The target is a DUF6455 family protein from Celeribacter sp.

Target sequence: MPMSVNPTFRGHSMLLSEMAETLGVDLAGAVRRGDIAPLDLVNRVYRCQSCSSPDICSKFIAAHKQTGARLAPCYCRNKEALEQMARVEATPSTRARSDKR

Starting antibody Fv, numbered sequentially along each chain: VH: QVQLVQSGAEVKKPGSSVKVSCKASGGSIGDYILSWVRQAPGQGLEWMGGIITFFGVANYAQKFQGRVTITADESTSTAYMELSSLRSEDTAVYYCARPGDDHRYYAIDVWGKGTTVTVSS VL: QSVLTQPPSVSAAPGQKVTISCSGSSSNIERNSVSWYQQLPGTAPKLLIYDNNKRPSGIPDRFSGSKSGTSATLGITGLQTGDEADYYCGTINKEHNTPAVFGGGTKLTVL

This is the structural model for those sequences.
């Protein structure tokens, strides 16, 4: 029986979004803020579609759901980009300057 | 097999707006970038913008920025393109189009039949 | 003005071969996948070639694509009168934040 839902653009959009959240990145927010271009987001989904490891990706996300992760797994086709975005999101904010002016 | 069914031809006056619809049948519009491409009489294809419906993000060609709004309604499997401040040079066939189900394509594979918009002089 | 340059027209006799060029830059053709579209008179465009040289299901192998540097080429062998159409190359242009940039089109006449 053919699979009626092959993980495609939507399936990989979900995985990418969940991996990003695991690393502390809100992708839709990043686009709205101008941290990444909309086309760049599309390219990230297409890179994710080339991944041969979606099941392992899901397991990684599930294992880190409560704790988060500092680094994306080595097989992730978006590892460098996601980690860079995570560093931007972690840039010291008003918390590091707790004396709000 | 997915088909994109577009709304009918429109005749508009300069300065007005047009809103063209594009309904996906046999599949979803929400899993892909759905693009709008126009073609003026005797001219080539011109990408206007697109929408990534899962993320709620639209993107527009610089030429149309400020005049075009692209939206989607996943519950009806329908996308919309609205072009405002119409001019005679906006007379064209407007296509909606998306990649095929094989997302390895970085190409537009499924095209609507087009919607003719005529802006009267 | 298109950033992808195609000849405005080409022609050849039935049974012959033609090529259609698409010239661009490192930011579009060299770094990105090239696609080709056929538009028969009065119809919507149809994808012929994706990812530089691959054919979707249903496209005969007499259509071929290639890319070298900042140029791409569509090849059509065994020309038929039904191949008379406009042909467009396309690719992504990250500088303009578009998912597709099209060439100006090439009109193929089969004489």
């Amino acid at each position: 029986m053919p699979m009626s839902v092959n993980p495609t653009f939507r399936g990989h959009s979900m995985l990418l979004s969940e991996m990003a959240e695991t690393l502390g990145v809100d992708l839709a927010g990043a686009v709205r803020r101008g941290d990444i271009a909309p086309l760049d987001l599309v390219n990230r989904v297409y890179r994710c579609q080339s991944c041969s490891s979606p099941d392992i990706c899901s397991k990684f996300i599930a294992a880190h759901k409560q704790t988060g992760a500092r680094l994306a797994p080595c097989y992730c086709r978006n590892k460098e980009a996601l980690e860079q975005m995570a560093r931007v999101e972690a840039t010291p904010s008003t918390r590091a300057r707790s004396d709000k002016r | 097999q997915v088909q994109l069914v577009q709304s009918g031809a429109e005749v508009k006056k300069p300065g007005s707006s047009v809103k063209v619809s594009c309904k996906a049948s046999g599949g979803s519009i929400g899993d892909y970038i759905l693009s709008w491409v126009r073609q003026a009489p005797g001219q080539g294809l011109e990408w206007m913008g697109g929408i990534i419906t899962f993320f709620g993000v639209a993107n527009y060609a610089q030429k149309f920025q400020g005049r075009v709004t692209i939206t989607a309604d996943e519950s009806t499997s329908t996308a919309y393109m609205e072009l405002s401040s119409l001019r005679s040079e906006d007379t064209a066939v407007y296509y909606c189009a998306r990649p095929g189900d094989d997302h390895r394509y970085y190409a537009i594979d499924v095209w609507g039949k087009g919607t003719t918009v005529t802006v009267s002089s | 003005q298109s950033v992808l340059t195609q000849p405005p027209s080409v022609s050849a006799a039935p049974g012959q071969k033609v090529t259609i060029s698409c010239s661009g830059s490192s930011s579009n053709i060299e770094r990105n996948s090239v696609s080709w579209y056929q538009q028969l008179p009065g119809t919507a465009p149809k994808l012929l070639i994706y990812d530089n040289n691959k054919r979707p299901s249903g496209i005969p192998d007499r259509f071929s694509g290639s890319k070298s540097g900042t140029s791409a080429t569509l090849g059509i062998t065994g020309l038929q009168t039904g191949d008379e159409a406009d042909y467009y190359c396309g690719t992504i242009n990250k500088e303009h934040n578009t998912p597709a940039v099209f060439g100006g089109g090439t009109k193929l006449t089969v004489l």

All structures and effects on binding here are computed, not measured, and reflect how a structure prediction model rates the interface.

Q: Heavy Tyr32, in CDR-H1, rests against target Phe9. What does p.Tyr32Trp do?

A: Predicted affinity hardly changes, and Tyr32 stays. The larger ring meets target Tyr46 instead of Phe9, while heavy Asp31 stops leaning on target Arg10. Trading one aromatic partner for another apparently gains nothing.

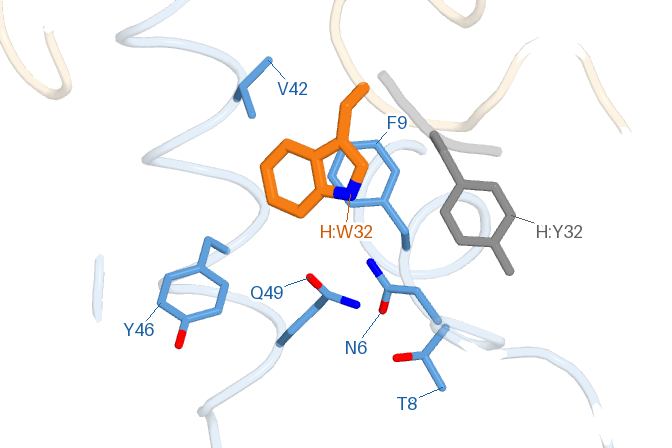
Heavy p.Tyr32Trp near target Phe9, Val42 and Tyr46, with the old side chain gray, the new one orange and target residues blue. In every panel, a dashed line is a polar contact in that particular model; the text goes by what most predictions agree on, which may be fewer bonds.

Q: Light Thr98, in CDR-L3, grazes target Leu39. How does p.Thr98Lys fare?

A: It scores below the best design so far and is dropped. The model cannot place this variant with confidence. A long, charged side chain may be a poor neighbor for leucine, though no reliable structure shows this.

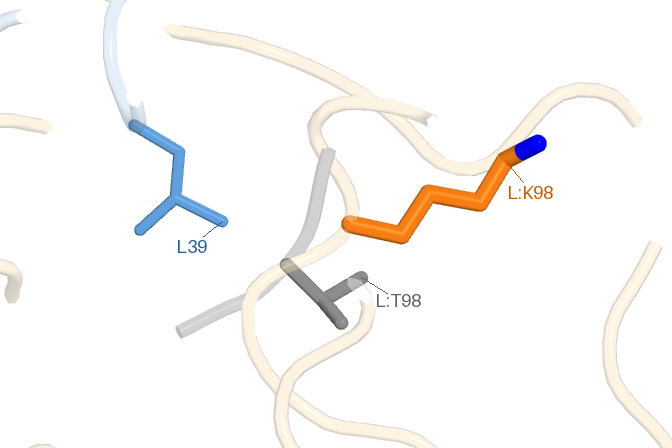
Light p.Thr98Lys beside target Leu39.

Q: Heavy Ile52, in CDR-H2, lies against target Phe9 and Val42. What follows from p.Ile52Gln?

A: Predicted affinity falls, so Ile52 remains. The arrangement of the complex becomes uncertain. Both target partners are hydrophobic and would probably offer a polar amide little in return for shedding its water.

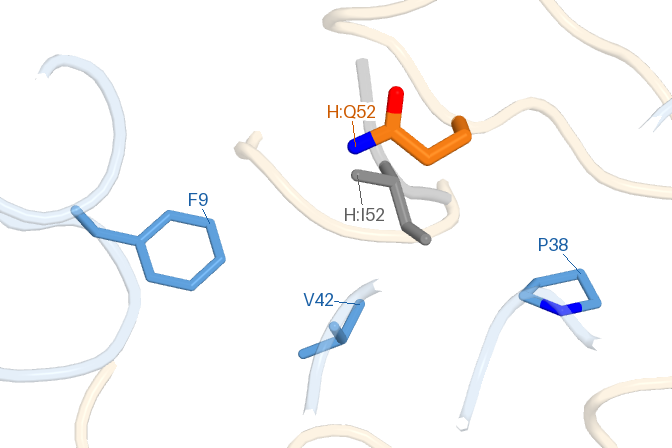
Heavy p.Ile52Gln with target Phe9, Pro38 and Val42.

Q: Heavy Gly56, in CDR-H2, has no lasting contact with the target. What about p.Gly56Asp?

A: Predicted affinity rises sharply, and this becomes the best design so far. Asp56 makes no consistent contact either. Elsewhere, heavy Tyr106 gains a hydrogen bond to the backbone of target Leu39, light Pro99 settles against that leucine, and heavy Asp31 loses its salt bridge to target Arg10. Replacing flexible glycine may steady the loop, but the contacts do not clearly explain so large a gain.

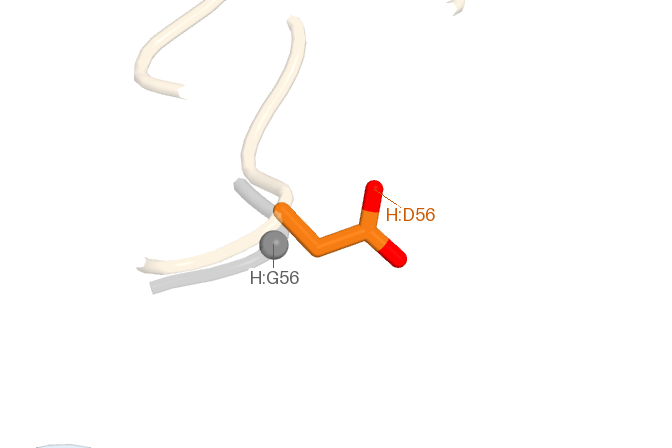
Heavy p.Gly56Asp, with no target residue near enough to draw.

Q: Heavy His103, in CDR-H3, brushes target Phe9, Tyr46 and Gln49. What happens with p.His103Gly?

A: The variant scores about level with the best design so far and is not adopted. Gly103 is out of regular reach of the target, and light Asn97 leaves target Pro38. The histidine's glancing contacts seem to contribute little.

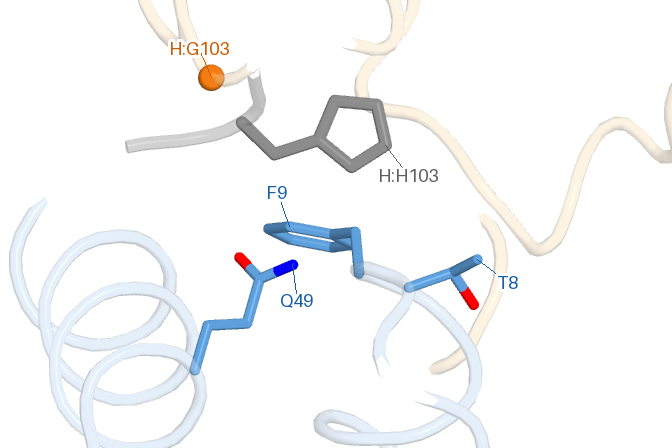
Heavy p.His103Gly near target Thr8, Phe9 and Gln49.

Q: Heavy Phe55, in CDR-H2, nestles among target Ser13, Leu27, Leu41 and Val45. How does p.Phe55Leu compare?

A: It is far inferior by the score and is discarded. Leucine retains only Leu27 and Leu41, and the antibody changes position. Heavy Phe54 moves from target Met14 to Phe9 and Leu41, while heavy Ile52 loses target Val42. Leucine is probably too small to fill this largely hydrophobic pocket.

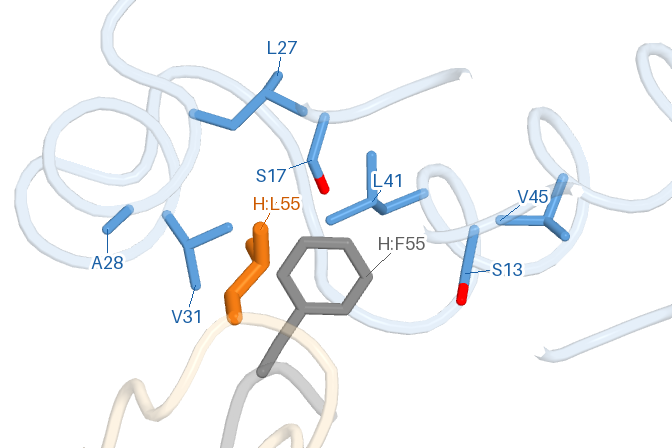
Heavy p.Phe55Leu among target Ser13, Leu27, Leu41 and Val45.

Q: Heavy Phe54, also in CDR-H2, covers target Arg10, Ser13 and Met14. What is the effect of p.Phe54Met?

A: Predicted affinity falls steeply, and Phe54 stays. Methionine reaches the same residues, but heavy Tyr32 loses target Phe9 and heavy Tyr106 loses target Val42 and Tyr46. New contacts, including heavy Arg104 with target Tyr46, do not compensate. A flat, rigid ring may brace the interface better than a flexible chain.

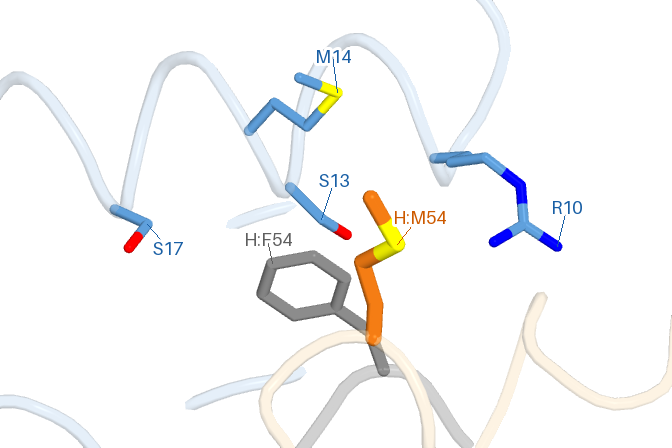
Heavy p.Phe54Met against target Arg10, Ser13 and Met14.

Q: What does p.Phe55Tyr do at the heavy position that contacts target Ser13, Leu27, Leu41 and Val45?

A: This variant scores below the best design so far and is set aside. Tyrosine forms hydrogen bonds to target Ser17 and the Ser13 backbone but loses Val45, and heavy Tyr106 loses its bond to the target Leu39 backbone. The hydroxyl may pull the ring from its preferred seat, so extra hydrogen bonds need not help.

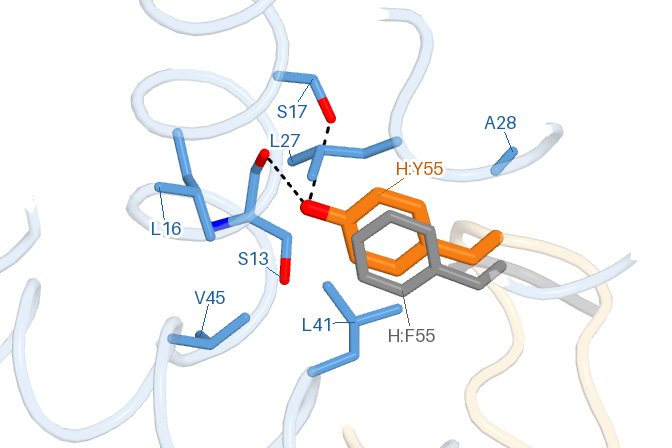
Heavy p.Phe55Tyr with target Ser13, Ser17, Leu27, Leu41 and Val45.

Q: Heavy Gly30, in CDR-H1, skims target Arg10, and heavy Tyr105, in CDR-H3, bonds through its backbone to target Tyr46. What comes of combining p.Gly30Tyr and p.Tyr105Arg?

A: The pair is superior by the score, and both are carried forward. Tyr30 lies against Arg10, while Arg105 keeps the backbone hydrogen bond and also rests on Tyr46. Heavy His103 and Tyr106 gain hydrogen bonds to the target Pro7 backbone and Asn43, respectively, though heavy Tyr32 loses target Phe9. Arginine often pairs well with aromatic rings, which could help at either site, so neither substitution can claim the credit.

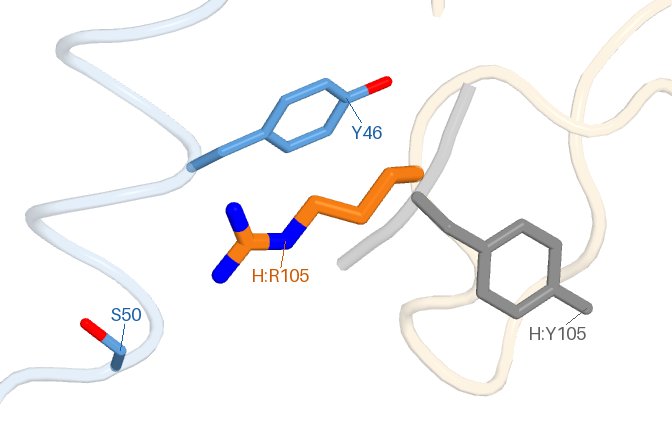
Heavy p.Tyr105Arg beside target Tyr46 and Ser50.

Q: Light Thr98 still sits at the edge of target Leu39. How does p.Thr98Gly turn out?

A: Predicted affinity falls, and threonine is retained. Gly98 has no regular target partner, light Pro99 leaves Leu39, and heavy His103 loses hydrogen bonds to target Pro7 and Gln49. Since lysine also scores lower here, threonine may help shape CDR-L3.

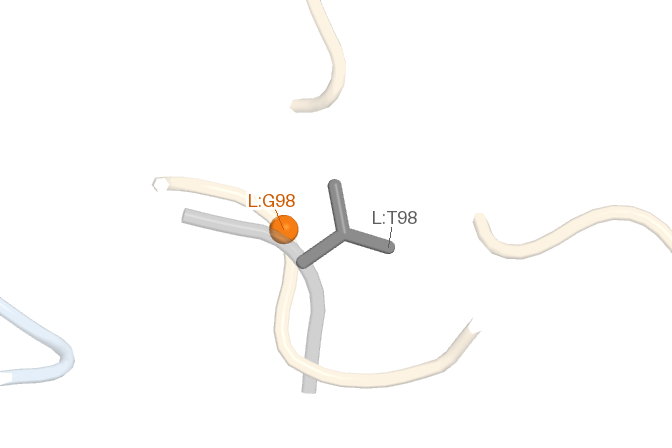
Light p.Thr98Gly, with no target residue within drawing range.

Q: Heavy Ile33, in CDR-H1, contacts target Phe9 and Val42, and heavy Phe54 contacts target Arg10, Ser13 and Met14. What do p.Ile33Ser and p.Phe54Met do together?

A: They score far below the best design so far, and neither is kept. No dependable structure of the complex emerges. Met54 alone already causes a large predicted loss, so the effect of Ser33 cannot be read separately.

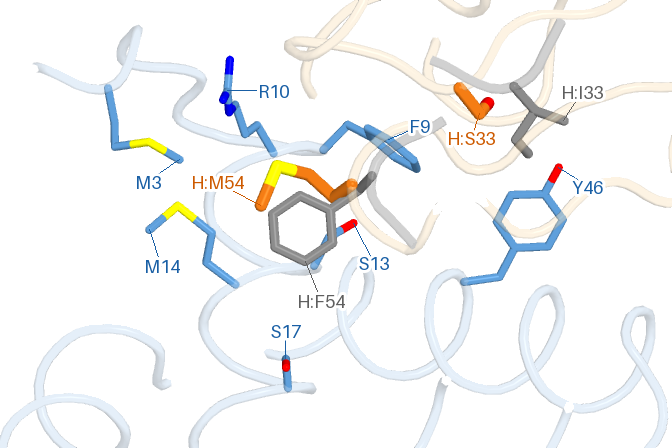
Heavy p.Ile33Ser and p.Phe54Met near target Phe9, Arg10, Ser13 and Met14.

Q: Heavy Tyr30 leans on target Arg10, and heavy His103 now hydrogen-bonds to target Gln49 and the Pro7 backbone. What about p.Tyr30Asn with p.His103Gly?

A: Predicted affinity is essentially unchanged, and the pair is not taken up. Asn30 only brushes Arg10, and Gly103 forms neither bond. These contacts look dispensable, in keeping with the earlier Gly103 variant, although the substitutions could offset each other.

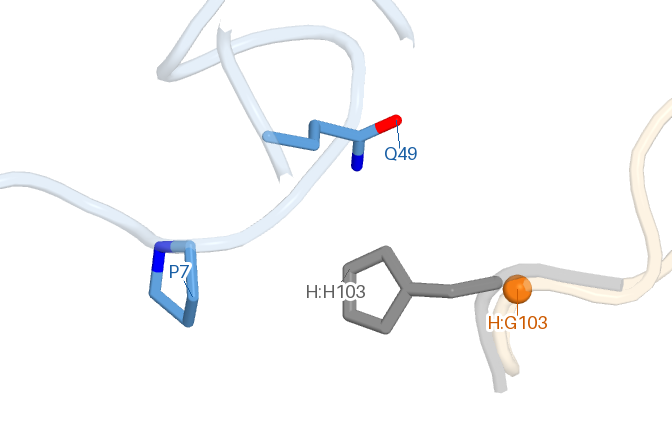
Heavy p.His103Gly near target Pro7 and Gln49.

Q: Heavy Phe55 occupies its pocket by target Leu27 and Leu41, while heavy Tyr106, in CDR-H3, spans target Leu39, Val42, Asn43 and Tyr46 and hydrogen-bonds to Asn43. What results from p.Phe55Ala with p.Tyr106Gly?

A: By the score this variant is far inferior, and both rings stay. Ala55 just grazes target Ala28 and Leu41, and Gly106 just grazes Tyr46. The antibody resettles, with heavy Phe54 leaving target Arg10 and Met14 for Phe9, Leu41 and Val45, perhaps filling the vacated pocket. Lost aromatic surface is the likely cause, but each ring's share is unknown.

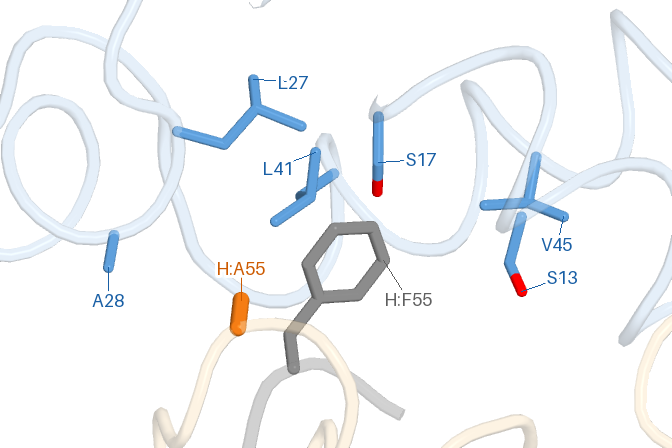
Heavy p.Phe55Ala among target Leu27, Ala28, Leu41 and Val45.

Q: Heavy Ile33 continues to touch target Phe9 and Val42. What does p.Ile33Pro bring?

A: Predicted affinity rises, making this the best design so far. Proline keeps Phe9 and gives up Val42. Target Arg10 gains a hydrogen bond from heavy Ser28, plus a salt bridge and a backbone-to-backbone hydrogen bond with heavy Asp31. Heavy Tyr30 eases away from Arg10, and the heavy His103 and Tyr106 bonds to target Pro7 and Asn43 disappear. Proline's constrained backbone may hold CDR-H1 in a shape that suits Arg10.

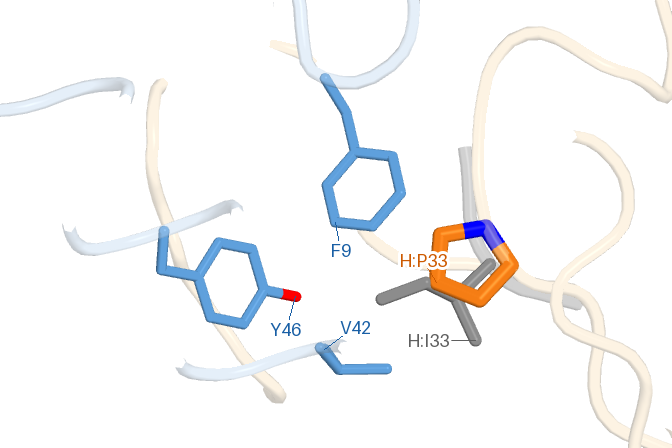
Heavy p.Ile33Pro with target Phe9, Val42 and Tyr46.

Q: Heavy Tyr30 now only skims target Arg10, and heavy Arg105 holds target Tyr46 by close contact and a backbone hydrogen bond. How do p.Tyr30Asn and p.Arg105Phe fare?

A: Together they score below the best design so far and are dropped. Asn30 also skims Arg10, but Phe105 loses the bond and scarcely meets Tyr46. Contacts reshuffle elsewhere, with heavy Ile52 losing target Leu41 and heavy Phe55 losing target Ala28 and Arg32. Position 105 is the likelier cause, since Asn30 is tolerated in an earlier pair, but no variant isolates it.

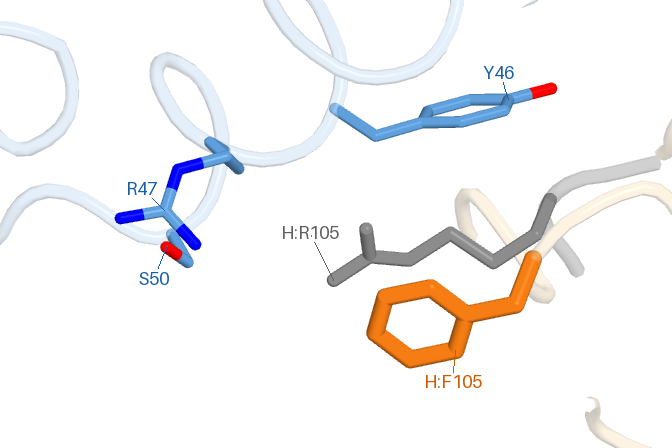
Heavy p.Arg105Phe near target Tyr46, Arg47 and Ser50.

Q: Which design comes out best overall?

A: It carries heavy p.Gly30Tyr, p.Ile33Pro, p.Gly56Asp and p.Tyr105Arg, with the light chain unchanged. Its predicted affinity is far above that of the start, and its interface is modelled with confidence.

Final sequence: VH: QVQLVQSGAEVKKPGSSVKVSCKASGGSIYDYPLSWVRQAPGQGLEWMGGIITFFDVANYAQKFQGRVTITADESTSTAYMELSSLRSEDTAVYYCARPGDDHRRYAIDVWGKGTTVTVSS VL: QSVLTQPPSVSAAPGQKVTISCSGSSSNIERNSVSWYQQLPGTAPKLLIYDNNKRPSGIPDRFSGSKSGTSATLGITGLQTGDEADYYCGTINKEHNTPAVFGGGTKLTVL

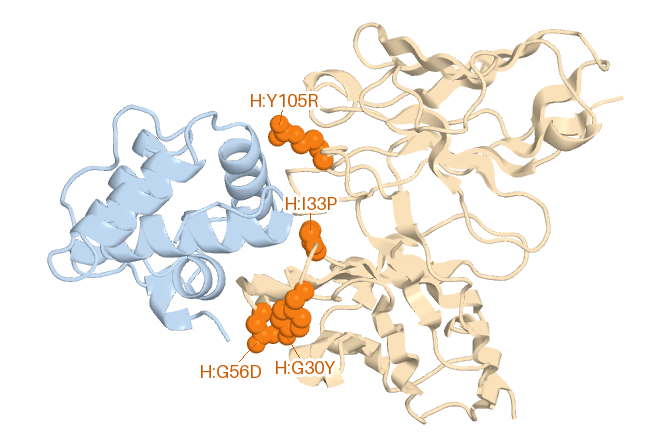
The whole final complex, with the target pale blue, the antibody pale orange and side chains that differ from the start as orange spheres.

Q: What does this target want from a binder?

A: The predictions favor a hydrophobic CDR-H2 against the target's helices. That means heavy Phe55 in the pocket around target Leu27, Leu41 and Val45, heavy Phe54 over target Arg10, Ser13 and Met14, and nonpolar heavy Ile52 by target Pro38, Leu41 and Val42. Aspartate is strongly favored over glycine at heavy 56, whose backbone bonds to target Arg32 in the final model.

In CDR-H1, heavy Pro33 is preferred, joining heavy Tyr32 on target Phe9. Target Arg10 takes polar and acidic partners: heavy Ser28, Asp31 and framework Glu74. In CDR-H3, heavy Tyr106 covers target Leu39, Val42 and Tyr46, and heavy Arg105 also meets Tyr46, though neither is tested alone. Heavy positions 30 and 103 appear tolerant.

The predictions discourage shrinking the ring at heavy 55 or adding a hydroxyl to it, methionine at heavy 54, polar glutamine at heavy 52, and lysine or glycine in place of light Thr98.